Nanobody variants against archaeal SepF

Target, the archaeal cell division protein SepF: MQKESEKTIYLKAYPIKSYEEVKKVKDDVQAGNIVIIRFTPLVKKSLDELSKSVEELYKFVMSTGGDIARLGEDRIVITPPGIRIYREGGLKY

Starting nanobody (VHH): QVQLQESGGGLVQPGGSLRLSCAASGFTDDTSVMSWVRQAPGEGREWVSSIGLRSGRIYYDDSVKGRFTIARDNVKNTLYLLMDSLKSDDTAVYYCTTVSLYGGRLRLEVVWGQGTQVTVSS

Predicted complex (target, then binder):
């Protein structure tokens, strides 16, 4: 059996407590993993850092071709290319 | 868009109580969290308490746990901070804030009220 065809994709979930931790998020997603972050600690620390973190993750996803979405009230999911976040109902024009 | 107006500040003696209100309008499904943040003269902003608008999950800074209570009136869209056992260290301008996270481009928006002064002095 070819081990390449059974590549493990991890779902990693963790809080982010500072803007500097955005690098870890990017690295995990670049490794092919799905990352779910809880951003409540940044609300407590600095709303400016939260804004900067969200903007940077959005730009990262745009450059890699992955996906990003809010997951519930206080989480964001970020995916590598090839894994899309399903959005029931969609936006209507 | 979200608009916030705080009220209820004032002068109280140590050990006293106050209730702050934050009247809010313009919420959407994208508004996630409301918070109280305070700033003492010459100091940086200090987070006090938060509530998740859908879950109702509540968080307090350790320095106010057991003394402050955050509450929300969903009918009036008003956030409250009930402050008991006030200390001189609680003297600050108290701001109401919201965080909204819009799903389209995943845009974060932070809104601040104008603040209400709380002064605790003997």
């Amino acid at each position: 059996m070819q081990k390449e065809s059974e590549k493990t994709i991890y779902l990693k979930a963790y809080p982010i407590k500072s803007y500097e931790e955005v690098k870890k998020v990017k690295d995990d997603v670049q490794a092919g993993n799905i990352v779910i972050i809880r951003f409540t600690p940044l609300v407590k620390k600095s709303l400016d850092e939260l804004s900067k973190s969200v903007e940077e993750l959005y730009k990262f996803v745009m450059s890699t071709g992955g996906d990003i979405a809010r997951l519930g009230e206080d989480r964001i999911v970020i995916t590598p290319p090839g894994i899309r976040i399903y959005r029931e109902g969609g936006l209507k024009y | 868009q979200v608009q916030l107006q705080e009220s209820g500040g004032g002068l109280v003696q140590p050990g006293g109580s106050l209730r702050l209100s934050c009247a809010a309008s313009g919420f959407t499904d994208d508004t996630s969290v409301m918070s109280w943040v305070r700033q003492a003269p010459g100091e940086g902003r200090e987070w006090v308490s938060s509530i998740g608008l859908r879950s109702g999950r509540i968080y307090y800074d350790d320095s106010v746990k057991g003394r402050f209570t955050i509450a929300r009136d969903n009918v009036k869209n008003t956030l409250y901070l009930l402050m008991d056992s006030l200390k001189s260290d609680d003297t600050a301008v108290y701001y109401c804030t919201t965080v909204s996270l819009y799903g389209g481009r995943l845009r974060l928006e932070v809104v601040w009220g104008q603040g209400t002064q709380v002064t605790v002095s003997s």

Numbering is sequential along each chain and follows no antibody scheme. The site on SepF combines a helical face, including T40, K44, L47, L50, V54 and Y58, with strand residues I68, A69, R70 and I76 and an acidic loop carrying E73 and D74. The binder's CDR3 covers the largely hydrophobic helix and strand surface. CDR1 and CDR2 hydrogen-bond to target R70 and E73, while framework residues W47 and W112 rest against target K44 and L47, respectively.

All structures and outcomes here are computed from models of the interface, not measured. Each variant makes one substitution in the running best, which is initially the starting nanobody.

1. G52→R replaces a CDR2 glycine that only grazes target E73. The substitution is predicted to be deleterious and is dropped. The variant has no reliably modelled pose, so contacts cannot explain why arginine fares poorly despite the acidic loop nearby.

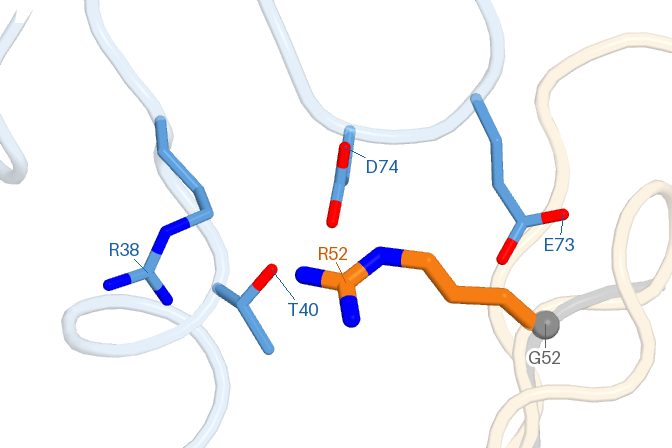
G52→R is laid onto the earlier design's pose, with the old residue in gray, the new side chain in orange and target R38, T40, E73 and D74 in blue. The close-ups each come from a single predicted structure, whose polar contacts are dashed; a bond that most other predictions lack is treated as absent in the text.

2. L108→N changes a CDR3 leucine lying against target L50, S51 and V54. Computed binding goes down, and leucine stays. The complex cannot be modelled with confidence, but a polar amide is probably a poor match for this mostly nonpolar stretch of helix.

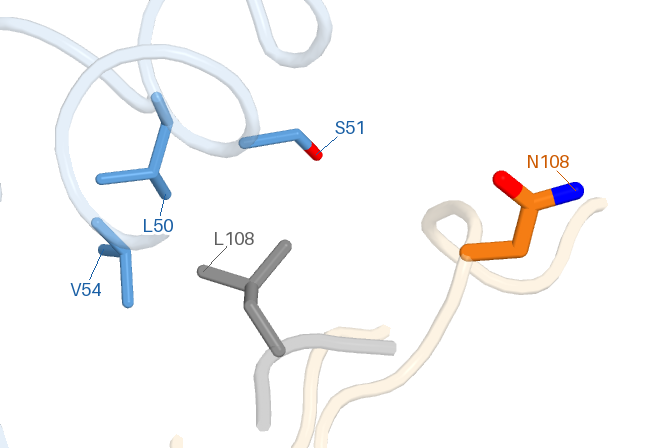
L108→N is laid onto the earlier design's pose beside target L50, S51 and V54.

3. S55→K alters a CDR2 serine that hydrogen-bonds to target E73 through both backbone and side chain. The variant is disfavored by the calculation and set aside. No dependable pose emerges. A long lysine may be unable to reproduce the close hydroxyl bond, even though its charge complements the glutamate.

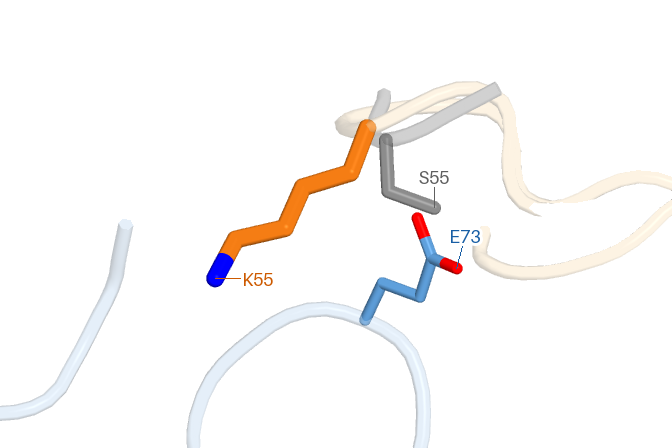
S55→K is shown with target E73.

4. R105→P replaces a CDR3 arginine resting on target Y58. The variant is far superior by the score and becomes the running best. Proline keeps the tyrosine contact, and binder L101 gains a backbone hydrogen bond to target R70. The contacts change little for so large an effect, which suggests that proline's restricted backbone holds the loop in a shape suited to the site.

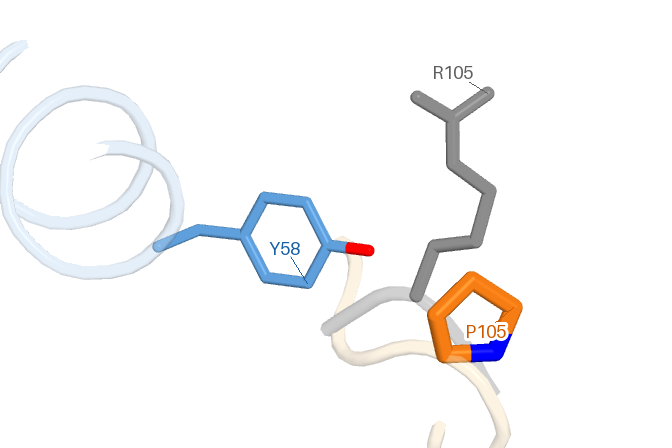
R105→P is shown with target Y58.

5. G104→R adds a side chain at a CDR3 position with no consistent target contact. Computed binding goes up, and the substitution is carried forward. The arginine itself only brushes target L91. However, binder P105 now reaches target V61 and M62, and binder L106 forms a backbone-to-backbone hydrogen bond with target I68, while the bond from binder L101 to target R70 is lost. The benefit probably comes from how the neighboring residues settle once the flexible glycine is gone.

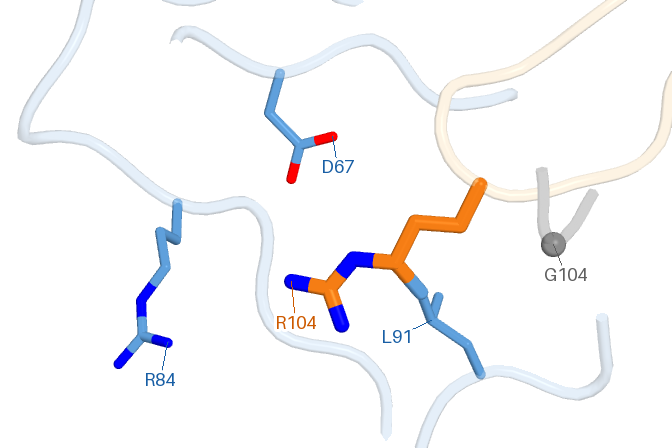
G104→R is shown with target D67, R84 and L91.

6. R107→V shortens a CDR3 residue that leans on target Y58. The variant is expected to be a much weaker binder, so arginine stays. Valine makes no lasting target contact. Binder P105 loses target V61 and M62, and binder L106 loses its backbone bond to target I68, although binder S32 gains a hydrogen bond to target R70. The long arginine appears to help seat this whole part of CDR3.

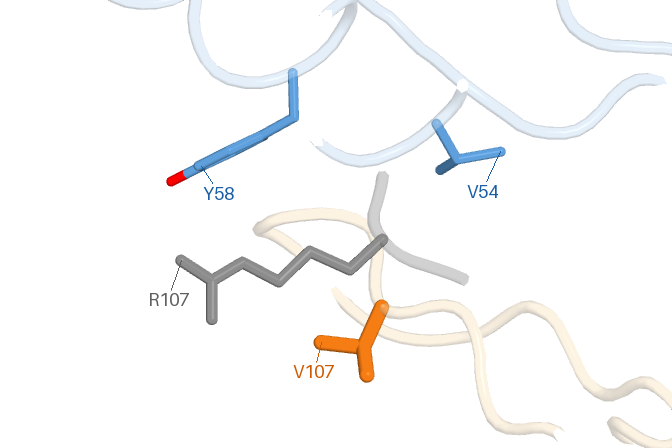
R107→V is shown with target V54 and Y58.

7. T97→I changes the threonine at the base of CDR3, which touches target L47. The calculation strongly disfavors it, and it is not kept. The pose is too uncertain to supply contacts. Isoleucine might seem a natural partner for leucine, but this position may need threonine's smaller size or its hydroxyl.

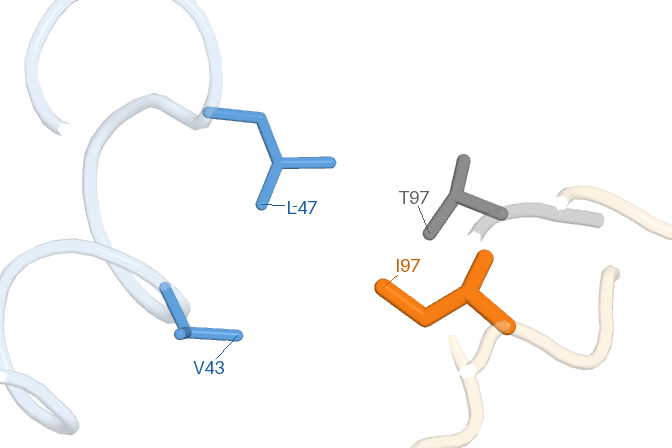
T97→I is shown with target V43 and L47.

8. G52→F puts an aromatic ring in place of the CDR2 glycine that lightly touches target E73. The substitution is predicted to be beneficial and joins the running best. Phenylalanine lies against target T40, E73 and D74, while binder L53 loses a backbone hydrogen bond to target E73. The flat, uncharged ring plausibly fills an open space in a way that the flexible, charged arginine cannot.

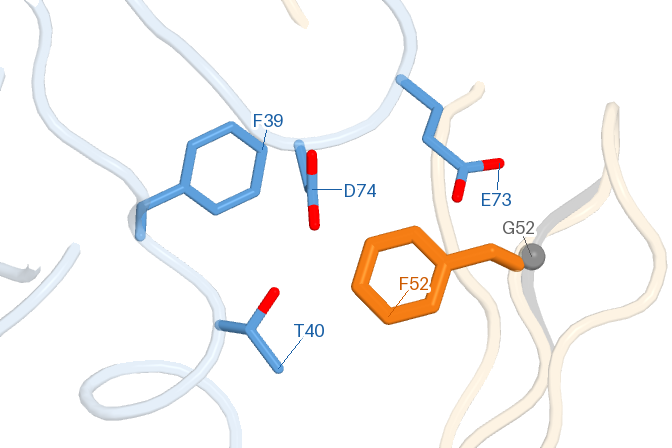
G52→F is shown with target F39, T40, E73 and D74.

9. L106→W enlarges a CDR3 leucine that sits against target I68, A69, R70 and I76 and shares a backbone hydrogen bond with that I68. The variant is inferior by the score, and leucine remains. Tryptophan additionally reaches target V54 and Y58, but the backbone bond disappears. Binder R104 also loses a contact with target R87, and binder P105 loses target Y58 and M62. The bulky ring may be displacing the loop around it.

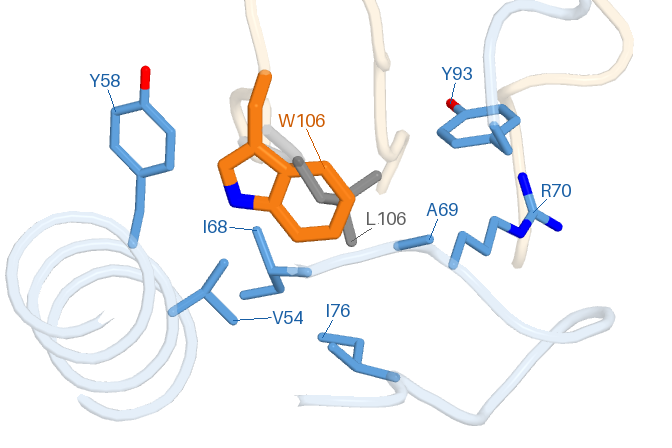
L106→W is shown with target V54, Y58, I68, A69, R70 and I76.

10. P105→R restores the starting residue where the CDR3 proline now contacts target Y58, V61 and M62. Computed binding goes down, so proline is retained. Arginine keeps target Y58 and M62 but not V61. Binder L106 loses its backbone bond to target I68, and binder R107 comes away from target Y58, which supports the idea that proline organizes its neighbors.

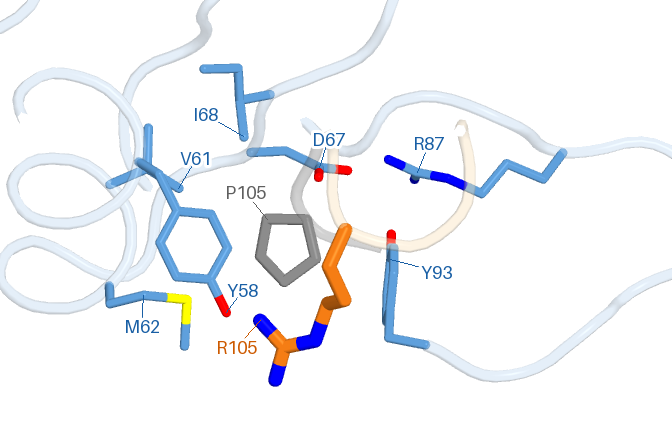
P105→R is shown with target Y58, V61, M62 and I68.

11. L106→I exchanges the CDR3 leucine on target I68, A69, R70 and I76 for its isomer. The change is predicted to be neutral, and the running best stands. Isoleucine preserves these contacts and the backbone bond to target I68, so the surface seems to accept either branching pattern at this size.

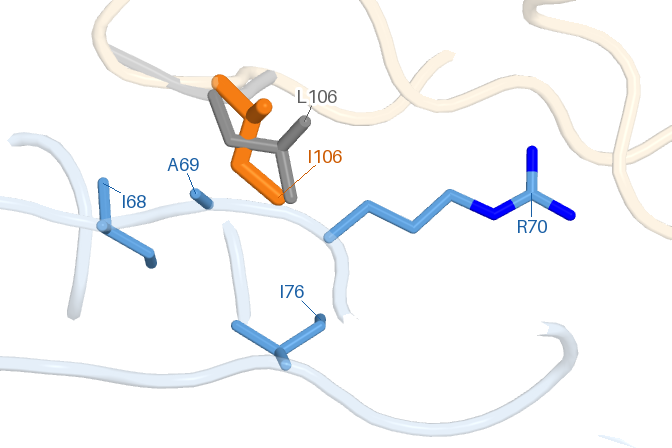
L106→I is shown with target I68, A69, R70 and I76.

12. F52→T puts a small polar residue in place of the CDR2 ring covering target T40, E73 and D74. The variant is expected to be a weaker binder and is dropped. Threonine touches and hydrogen-bonds to target E73 but misses the ring's other partners. Binder R57 gains a salt bridge with target D74, and binder L108 loses target S51. The new polar contacts apparently do not make up for the ring's broader coverage.

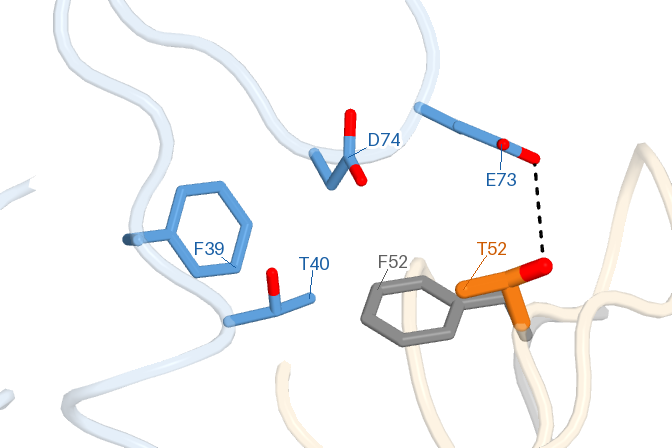
F52→T is shown with target F39, T40, E73 and D74.

13. Y59→L replaces a CDR2 tyrosine resting on target T40 and K44. Computed binding is essentially unchanged, and tyrosine stays. Leucine only skims those residues, while binder R57 forms a salt bridge with target D74. Either the tyrosine contributes little or the new bridge offsets its loss.

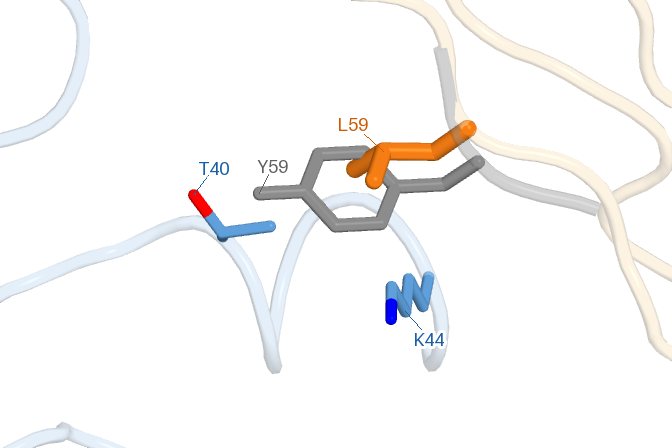
Y59→L is shown with target T40 and K44.

14. L106→F makes the CDR3 residue on target I68, A69, R70 and I76 aromatic. The variant is about level with the running best by the score and is not adopted. Like tryptophan, phenylalanine adds target V54 and Y58 while giving up the backbone bond and the same contacts of binder R104 and P105. The contacts therefore do not explain why the two rings fare differently, though the smaller one may be easier to accommodate.

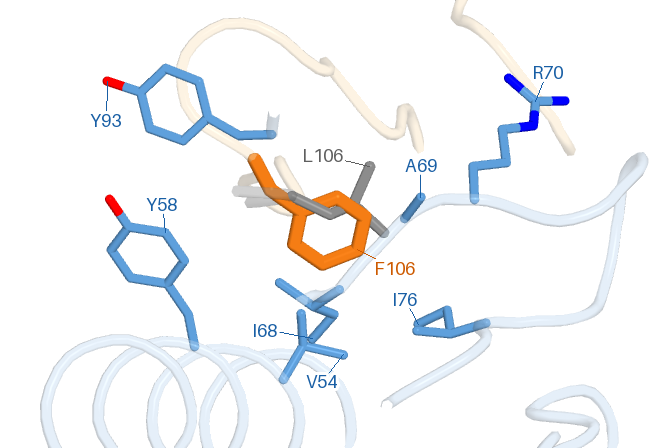
L106→F is shown with target V54, Y58, I68, A69, R70 and I76.

15. T97→R introduces a long, charged side chain where the CDR3 threonine meets target L47. It is predicted to be strongly deleterious, and threonine is kept. Arginine still touches that leucine and hydrogen-bonds to the backbone of target V43. Binder R57 gains a salt bridge to target D74, binder L101 gains a backbone bond to target R70, and binder V99 shifts from target L50 to L47. Meanwhile binder P105 loses target M62, and binder L106 loses its backbone bond to target I68. Together with the isoleucine result, this suggests that extra bulk here disturbs the seating of CDR3.

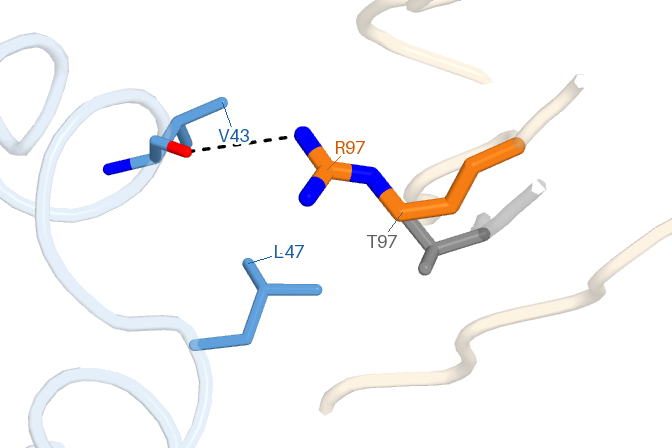
T97→R is shown with target V43 and L47.

16. R54→S removes a positive charge in CDR2 that sits close to the similarly charged target R70. The calculation neither favors nor disfavors it, so the running best is unchanged. Serine makes only marginal contact with target E73. Any repulsion between the arginines is probably minor.

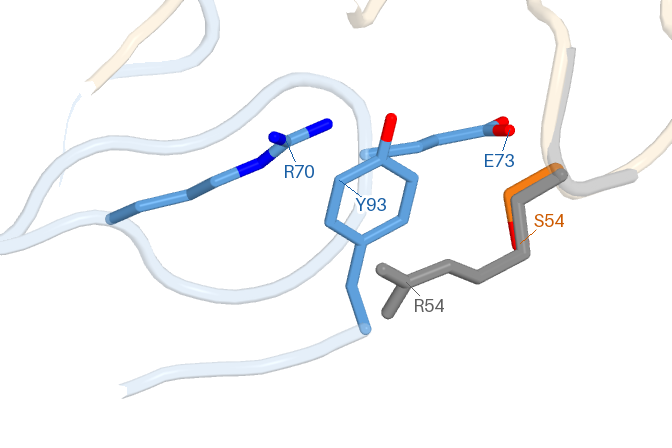
R54→S is shown with target R70, E73 and Y93.

17. Y59→E swaps the CDR2 tyrosine on target T40 and K44 for an acidic residue. The substitution is predicted to be neutral and is not carried forward. Glutamate forms a salt bridge with target K44, and binder R57 forms another with target D74. Charged groups must shed water to pair, so these bridges may do no more than balance the lost ring contacts.

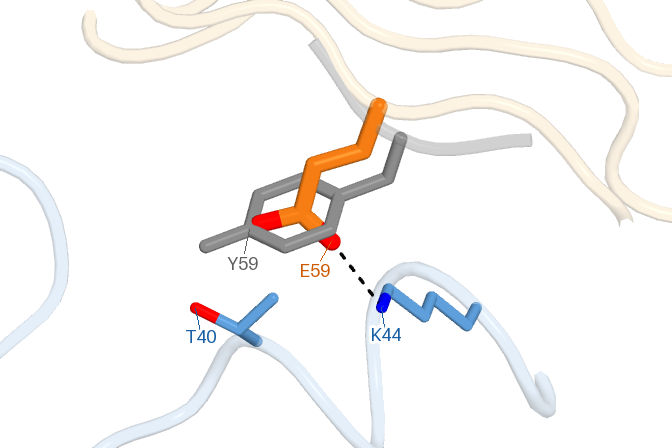
Y59→E is shown with target T40 and K44.

The best design overall carries G52→F, G104→R and R105→P. It is far superior to the start by the score, and its interface is predicted with confidence.

Final nanobody: QVQLQESGGGLVQPGGSLRLSCAASGFTDDTSVMSWVRQAPGEGREWVSSIFLRSGRIYYDDSVKGRFTIARDNVKNTLYLLMDSLKSDDTAVYYCTTVSLYGRPLRLEVVWGQGTQVTVSS

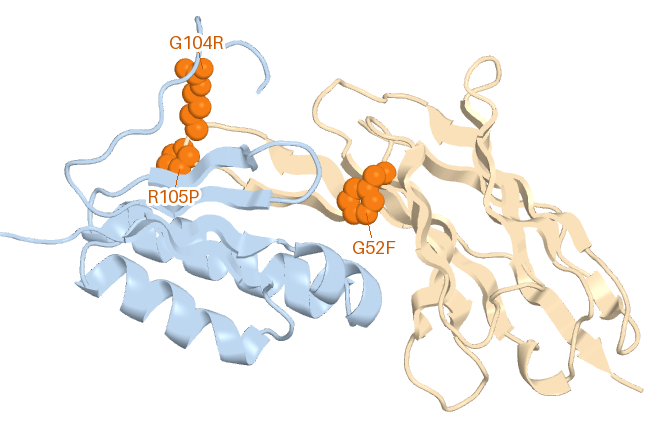
The whole final complex is shown with SepF in pale blue, the nanobody in pale orange and the side chains that differ from the start as orange spheres.

Against SepF, the predictions favor a binder whose CDR3 lies closely across the helix and strand surface. On the binder, that means proline at 105 against target Y58, V61 and M62, and arginine rather than glycine at 104, despite the like charge of target R87 nearby. Position 107 favors arginine, which in the final model touches target Y58 and forms a salt bridge with target E55. Leucine suits 108, and leucine, isoleucine or phenylalanine suits 106. In CDR2, the predictions favor phenylalanine at 52 over target T40, E73 and D74, and serine at 55 to hydrogen-bond with target E73. Binder positions 54 and 59 tolerate the substitutions tried.

The calculation disfavors enlarging binder T97, shortening R107 to valine, and placing tryptophan at 106, asparagine at 108 or threonine at 52. It also disfavors positive side chains at binder positions 52 and 55, even though both face the target's acidic loop.